The target is a PepSY domain-containing protein from Pseudomonadota: MAGDDIGHQEARRLVQEGRILPLAAILDGVGQKVPGEVLEVELEFDDGTYVYELKILGRNGRVQEVEVDAPSGTILKIEDDD

The starting design is an 83-residue minibinder: SKEDELADELLKELEKFAEKIRKGEATEEDKEKLVEKIREIFKKYNVDYTIEVYEHSILVRSKKAGLFFVLNLLNGKVNVFPA

Structure prediction before any mutation:
């Protein structure tokens, strides 16, 4: 397997099969709790599930890393990336 | 498919600009040209879209095409995902 990162073609297939939520839905949910500019998005298969990993830059200049369960949209972890 | 061709064309232009960022060679003029090229591509495929230009990122989205691009202006990383 080509590592943990999932490319956009596979992500599209997973969305079409109903196995993960599309990015727009994930960002709507995350934006309510972690405001800021979205800088990066990764999709990984980790610990038995698909996880969106987001880097979000807040107005205070701090970057937060947010992990989201891709099938459900549940926020799993929020860390400061200072 | 038409969406795949659109995505490939957009990604090519985004990566070209991102390479300039990574080399420290990107200018504001380059950014303006990128945004205009993205508009031209969407018009070519006759697909509705939005472009959001922030201080540290550019987001390009088309719900109809099922595409969401995120360009990190700080490091030149480009991500594409289903919208």
């Amino acid at each position: 397997m080509a590592g943990d990162d999932i490319g956009h073609q596979e992500a599209r297939r997973l969305v079409q099969e109903g196995r993960i939520l599309p990015l727009a839905a994930i960002l709507d949910g995350v934006g309510q709790k972690v405001p800021g500019e979205v800088l990066e998005v990764e999709l990984e298969f980790d610990d038995g599930t698909y996880v969106y990993e987001l880097k979000i830059l807040g107005r205070n200049g701090r970057v937060q890393e947010v992990e989201v369960d891709a099938p459900s949209g549940t926020i799993l972890k929020i860390e400061d990336d200072d | 498919s038409k969406e795949d061709e659109l995505a490939d064309e957009l990604l090519k232009e985004l990566e070209k600009f991102a390479e300039k960022i990574r080399k420290g060679e990107a200018t504001e003029e380059d950014k303006e040209k990128l945004v205009e090229k993205i508009r031209e591509i969407f018009k070519k495929y006759n697909v509705d879209y939005t472009i959001e230009v922030y201080e540290h990122s550019i987001l390009v989205r088309s719900k109809k095409a099922g595409l969401f691009f995120v360009l990190n202006l700080l490091n030149g990383k480009v991500n594409v995902f289903p919208a």

All structures here are computed, and every effect on binding is judged from those models rather than measured.

The binder lays its sheet against the target's strand from E37 to L43. Binder H56 and S57 hydrogen-bond to target E37, while binder N72, N75 and K77 surround target E40. Binder F68 and F81 cover a hydrophobic patch around target L23, and P82 rests against the target helix carrying A11, R12 and V15. Each variant makes one substitution in the binder of the working design, the best so far.

## Variant 1: P82→S

P82, in the binder's last strand, touches target A11, R12 and V15 and forms a backbone hydrogen bond with L23. The serine variant is predicted to bind worse. Of those contacts only R12 remains, suggesting that proline's ring both fills the site and holds the backbone in place.

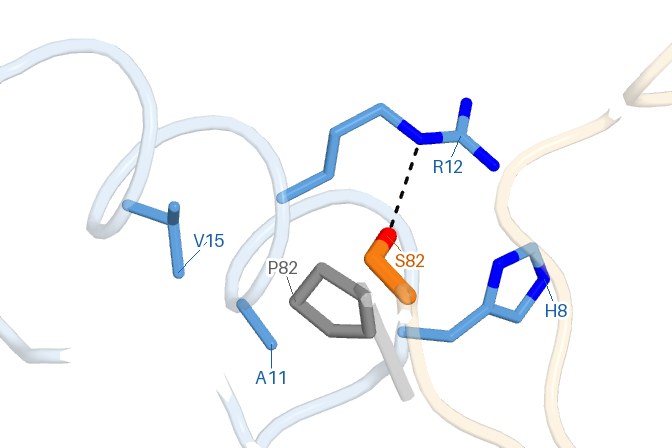
P82→S near target A11, R12 and V15, with the old side chain gray, the new one orange and target residues blue. In every panel, a dashed line is a polar contact in that particular model; some don't hold up in repeat predictions, and the text doesn't count them.

## Variant 2: V70→N

V70, in the third strand, lies against target L39. Asparagine ranks far worse. No reliable binding arrangement emerges, so contacts cannot be read, but burying a polar amide against leucine is probably costly.

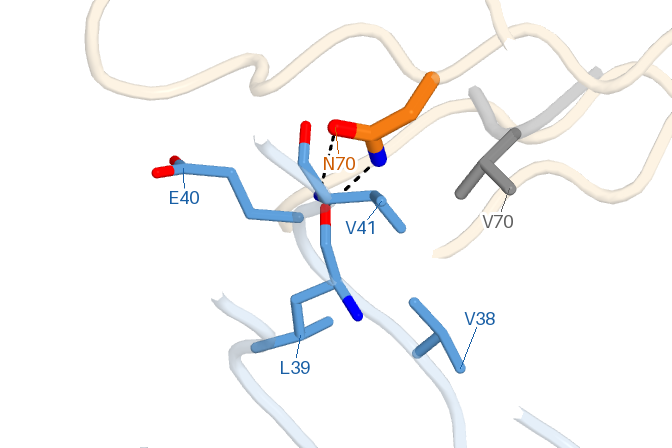
V70→N with target V38, L39, E40 and V41.

## Variant 3: F68→N

On the same strand, F68 spans target L23, A24 and L27. This substitution is predicted to diminish binding. Asparagine reaches only L23 and seems too small and polar to cover the patch.

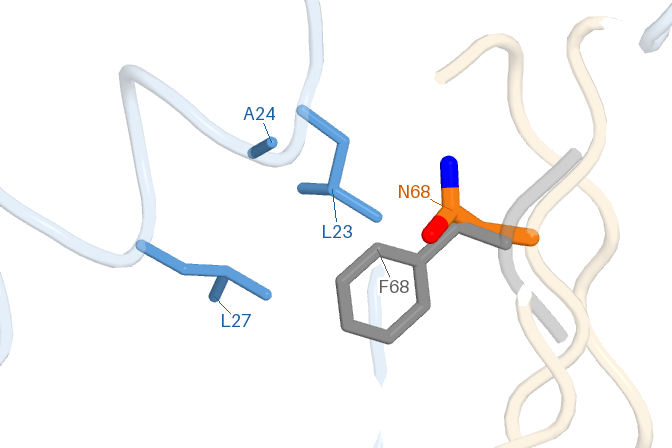
F68→N with target L23, A24 and L27.

## Variant 4: V80→I

V80, in the last strand, contacts target H8. Isoleucine ranks about the same, so valine stays. The extra carbon finds no partner beyond H8.

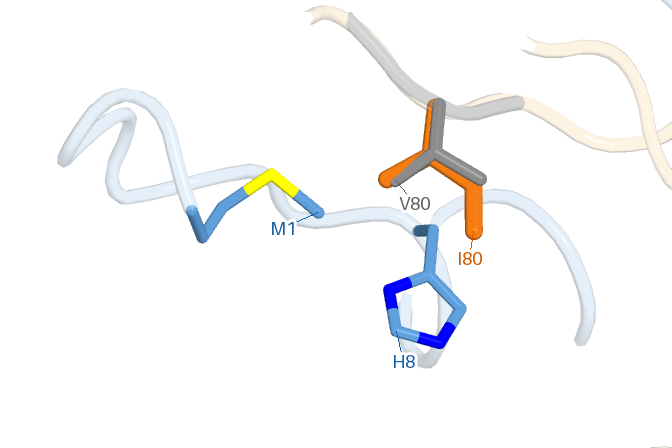
V80→I with target M1 and H8.

## Variant 5: F68→Y

Tyrosine adds a hydroxyl to the ring covering target L23, A24 and L27. Predicted binding is essentially unchanged, and F68 is retained. The same contacts persist, so the aromatic ring appears to be what matters.

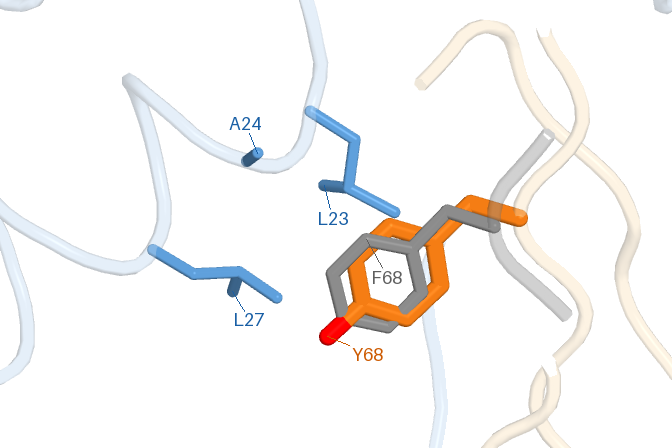
F68→Y with target L23, A24 and L27.

## Variant 6: L59→H

L59, in the second strand, only grazes target V38. The histidine variant is predicted to bind better and becomes the working design. H59 hydrogen-bonds to the V38 backbone, plausibly satisfying a polar group on the strand's edge that leucine cannot.

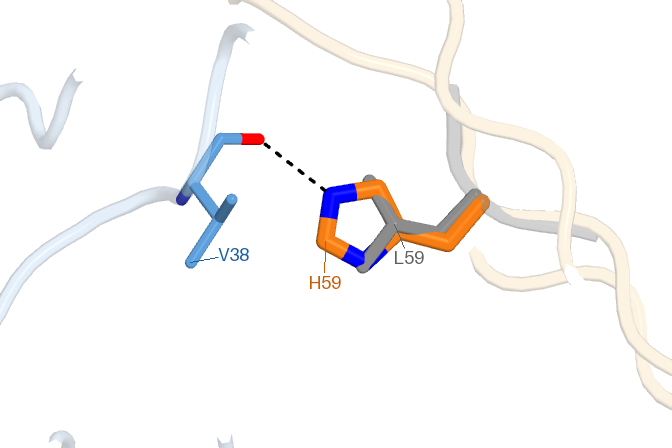
L59→H with target V38.

## Variant 7: H59→E

Glutamate replaces the histidine bonded to target V38. It underperforms in silico, and H59 stays. The bond disappears, perhaps because a carboxylate cannot donate hydrogen to a backbone carbonyl; negative charge may also sit poorly beside this acidic strand.

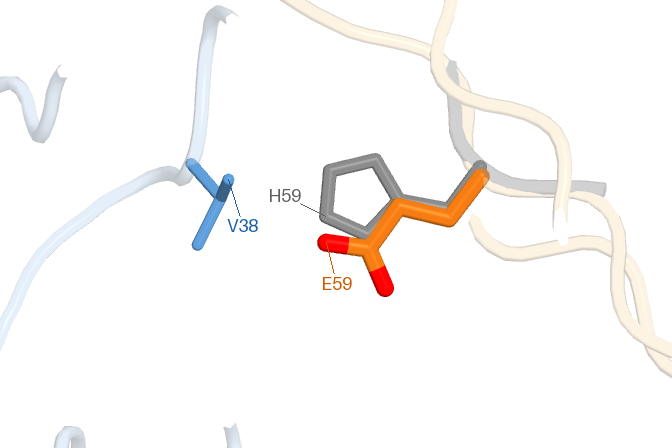
H59→E with target V38.

## Variant 8: R61→E

This substitution reverses the charge of a second-strand residue that merely brushes target A24. The ranking hardly moves, so R61 remains. Glutamate is just as peripheral, which probably explains the tolerance.

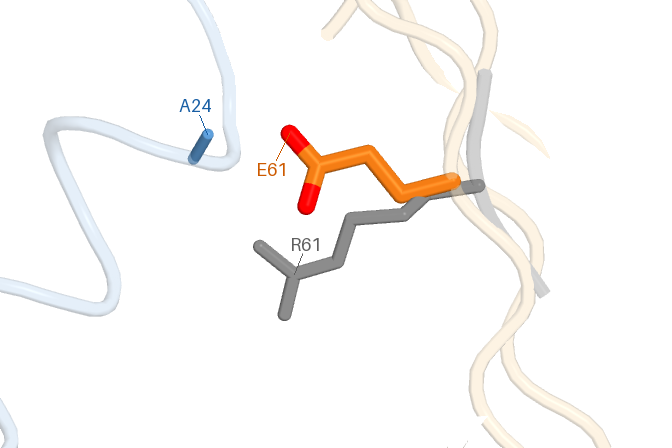
R61→E with target A24.

## Variant 9: S57→G

S57, in the second strand, hydrogen-bonds to target E37 through both backbone and side chain. With glycine, the design is predicted to bind much worse. Only the backbone bond survives, and binder V70 loses target L39. The hydroxyl likely anchors this region, though glycine's flexibility may also hurt.

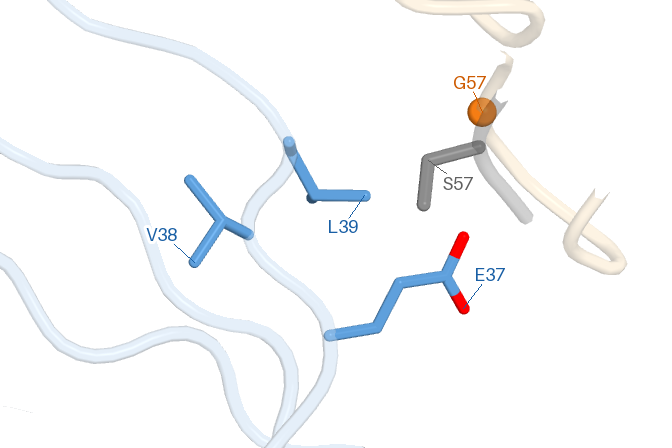
S57→G with target E37, V38 and L39.

## Variant 10: N72→L

N72, in the third strand, touches target L39 and E40 and hydrogen-bonds to the latter. Leucine is predicted to diminish binding sharply. It keeps only L39, while binder N75 loses its bond to E40 and K77 its packing there. The amide apparently organizes a polar network around that glutamate.

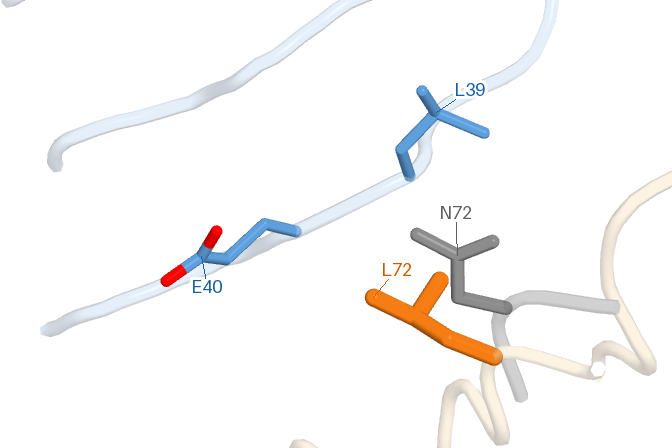
N72→L with target L39 and E40.

## Variant 11: V70→Y

A large aromatic replaces the valine resting on target L39. The variant ranks far worse. Tyrosine trades L39 for target L23, V38 and V41, and binder F68 loses target A24. Its bulk probably disturbs the fit; taken with asparagine, this points to a compact nonpolar site.

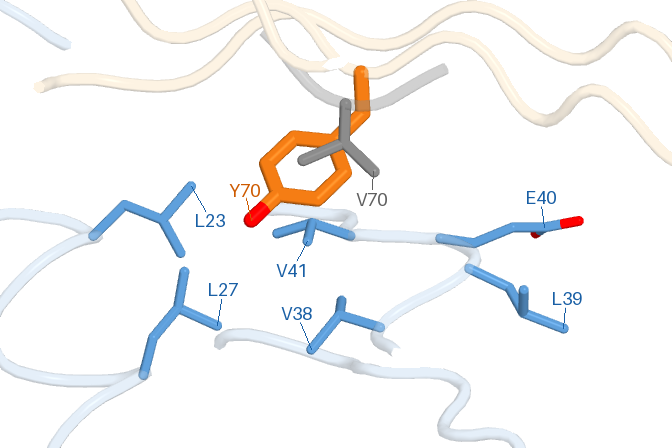
V70→Y with target L23, V38, L39 and V41.

## Variant 12: A83→W

The C-terminal A83 makes a backbone hydrogen bond with target A24. Tryptophan is predicted to boost binding and joins H59 in the working design. That bond gives way to packing against target L23, A24 and L27, and the added hydrophobic cover likely drives the gain. Nearby, binder F68 releases A24, and F81 shifts from L23 to target A11.

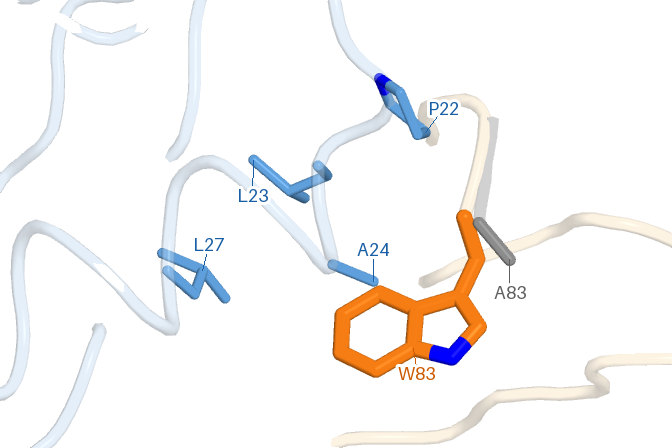
A83→W with target P22, L23, A24 and L27.

## Variant 13: E55→P

Loop residue E55 makes only slight contact with target E37. Proline ranks about level with it and is not adopted. It is equally marginal, and although binder H56 gains packing and a hydrogen bond with E37, these bring no evident benefit.

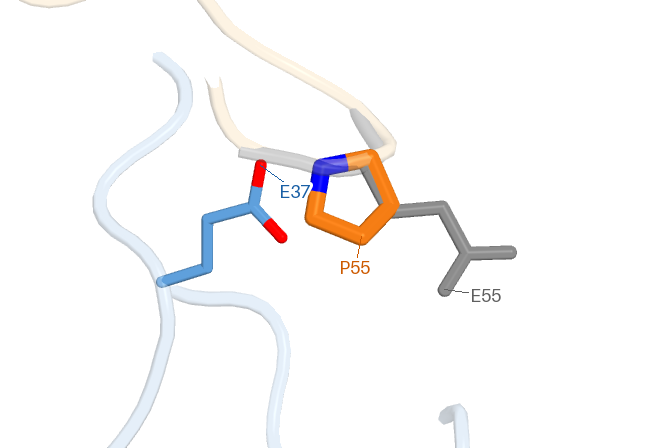
E55→P with target E37.

## Variant 14: P82→A

Alanine removes the ring that touches target A11, R12 and V15 beside the backbone bond to L23. The variant underperforms badly in silico. Alanine keeps all but V15, while binder F81 loses target A11. Serine also lost V15, so proline's reach may matter along with its rigidity.

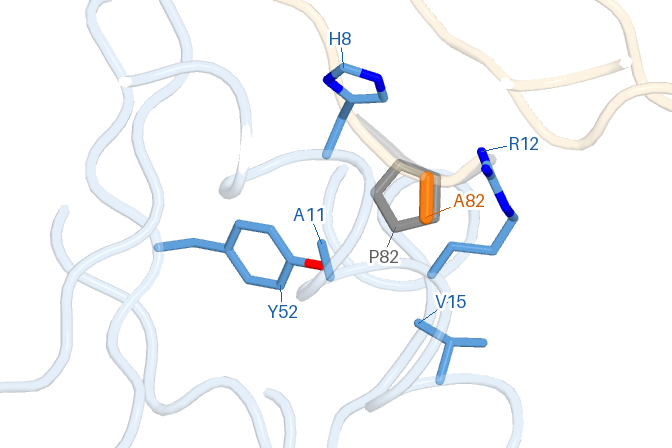
P82→A with target A11, R12 and V15.

## Variant 15: W83→K

Lysine takes the place of the tryptophan covering target L23, A24 and L27. It is predicted to bind much worse, so W83 stays. K83 only skims target P22 and A24, and binder P82 loses its backbone bond to L23. A flexible, charged chain seems a poor cover for this patch.

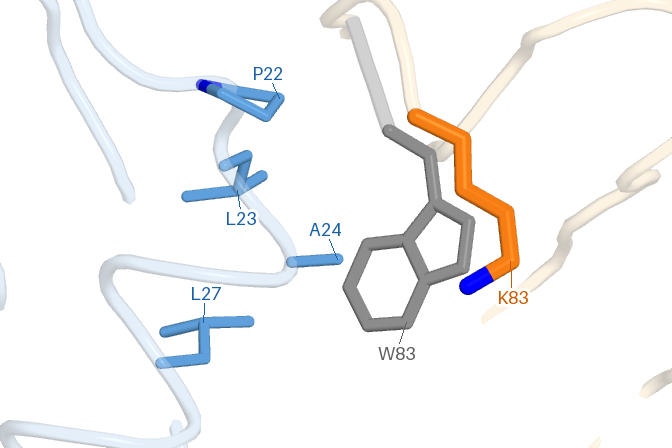
W83→K with target P22, L23, A24 and L27.

## Variant 16: N79→V

N79, in the last strand, lies against target V41 and hydrogen-bonds to its backbone. Valine ranks worse. It scarcely reaches V41, and binder N72 loses target L39. As at position 59, the strand edge seems to favor a hydrogen-bonding side chain.

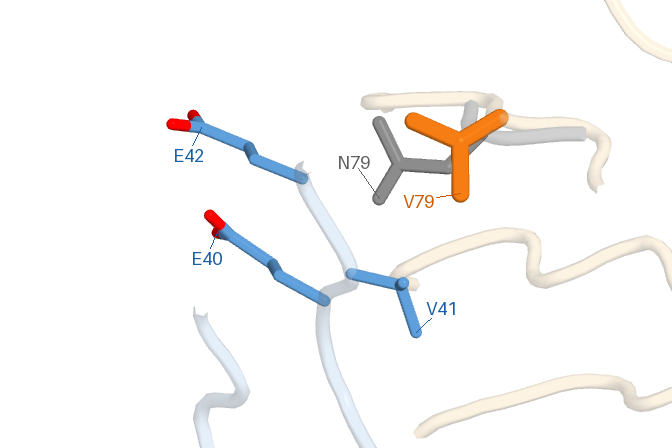
N79→V with target E40, V41 and E42.

## Variant 17: A7→Q

A7, in the first helix, lightly touches target H8. Glutamine is predicted to diminish binding. It hydrogen-bonds to H8, but among other shifts binder H59 loses packing on target V38 and P82 its bond to target L23. The longer side chain may nudge the binder out of position.

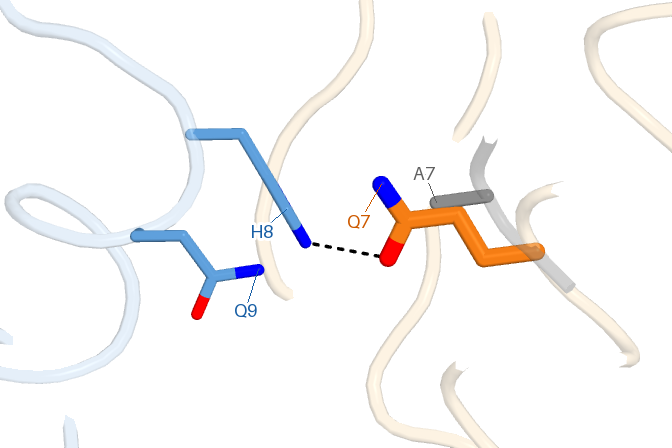
A7→Q with target H8 and Q9.

## Variant 18: E55→R

Arginine brings positive charge to the loop position that grazes target E37. The variant ranks far worse. No salt bridge forms; binder H56 gains contacts with E37, while the distant W83 loses target L23 and L27. That loss may be responsible, but the local contacts do not explain it.

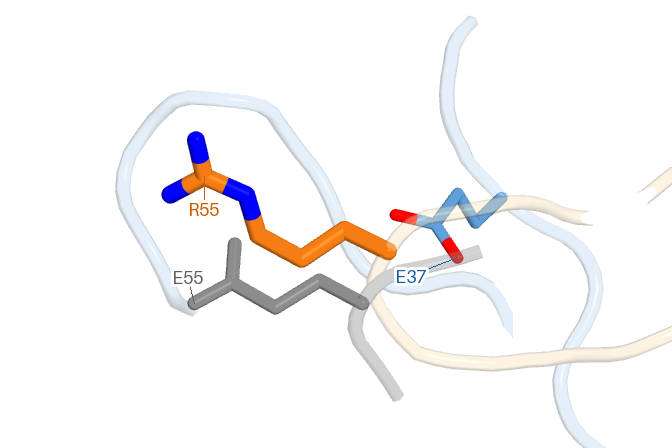
E55→R with target E37.

## Variant 19: F81→L

In the working design, last-strand F81 contacts target A11, V41, E42 and L43. Leucine outperforms it in silico and is kept. L81 gives up A11 but reaches target L23 and Y52, suggesting that a smaller side chain seats better alongside W83. Elsewhere, binder S1 and H56 gain hydrogen bonds to target R12 and E37 respectively, and V70 touches target E40.

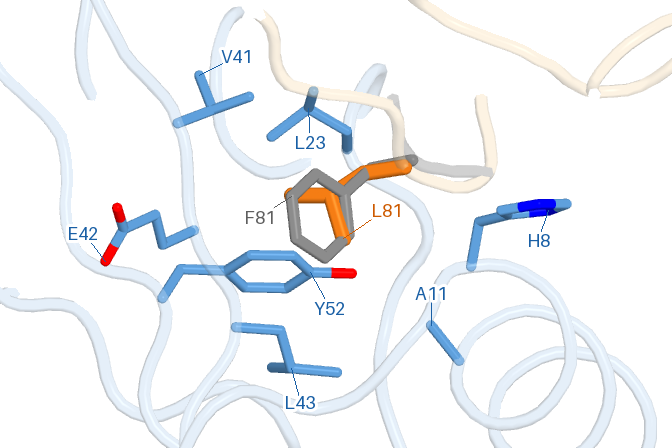
F81→L with target A11, L23, V41, E42, L43 and Y52.

## The resulting design

The best design overall carries L59→H, A83→W and F81→L: SKEDELADELLKELEKFAEKIRKGEATEEDKEKLVEKIREIFKKYNVDYTIEVYEHSIHVRSKKAGLFFVLNLLNGKVNVLPW

It ranks far better than the starting design, and its interface is predicted with confidence.

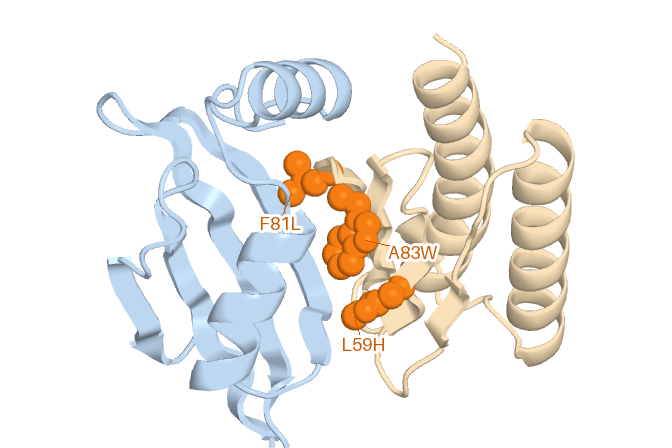
The whole final complex, with the target pale blue, the binder pale orange and side chains that differ from the start as orange spheres.

## What this target wants

Along the target's acidic strand, the predictions favor hydrogen-bonding side chains: binder S57 at target E37, H59 at the V38 backbone, N72 at E40 and N79 at the V41 backbone. Among them, binder position 70 needs a compact hydrophobe such as valine against target L39.

Over target L23, A24 and L27, they favor aromatic cover, with phenylalanine or tyrosine at binder position 68 and tryptophan at 83. With that tryptophan present, leucine is preferred at 81, and proline at 82 suits the helix around target V15.

The models argue against replacing the polar anchors with nonpolar residues, putting asparagine or lysine on the hydrophobic patch, and placing glutamate at binder position 59, tyrosine at 70, glutamine at 7 or arginine at 55. A new hydrogen bond or an opposite charge nearby does not by itself improve predicted binding; the surrounding contacts have to hold as well.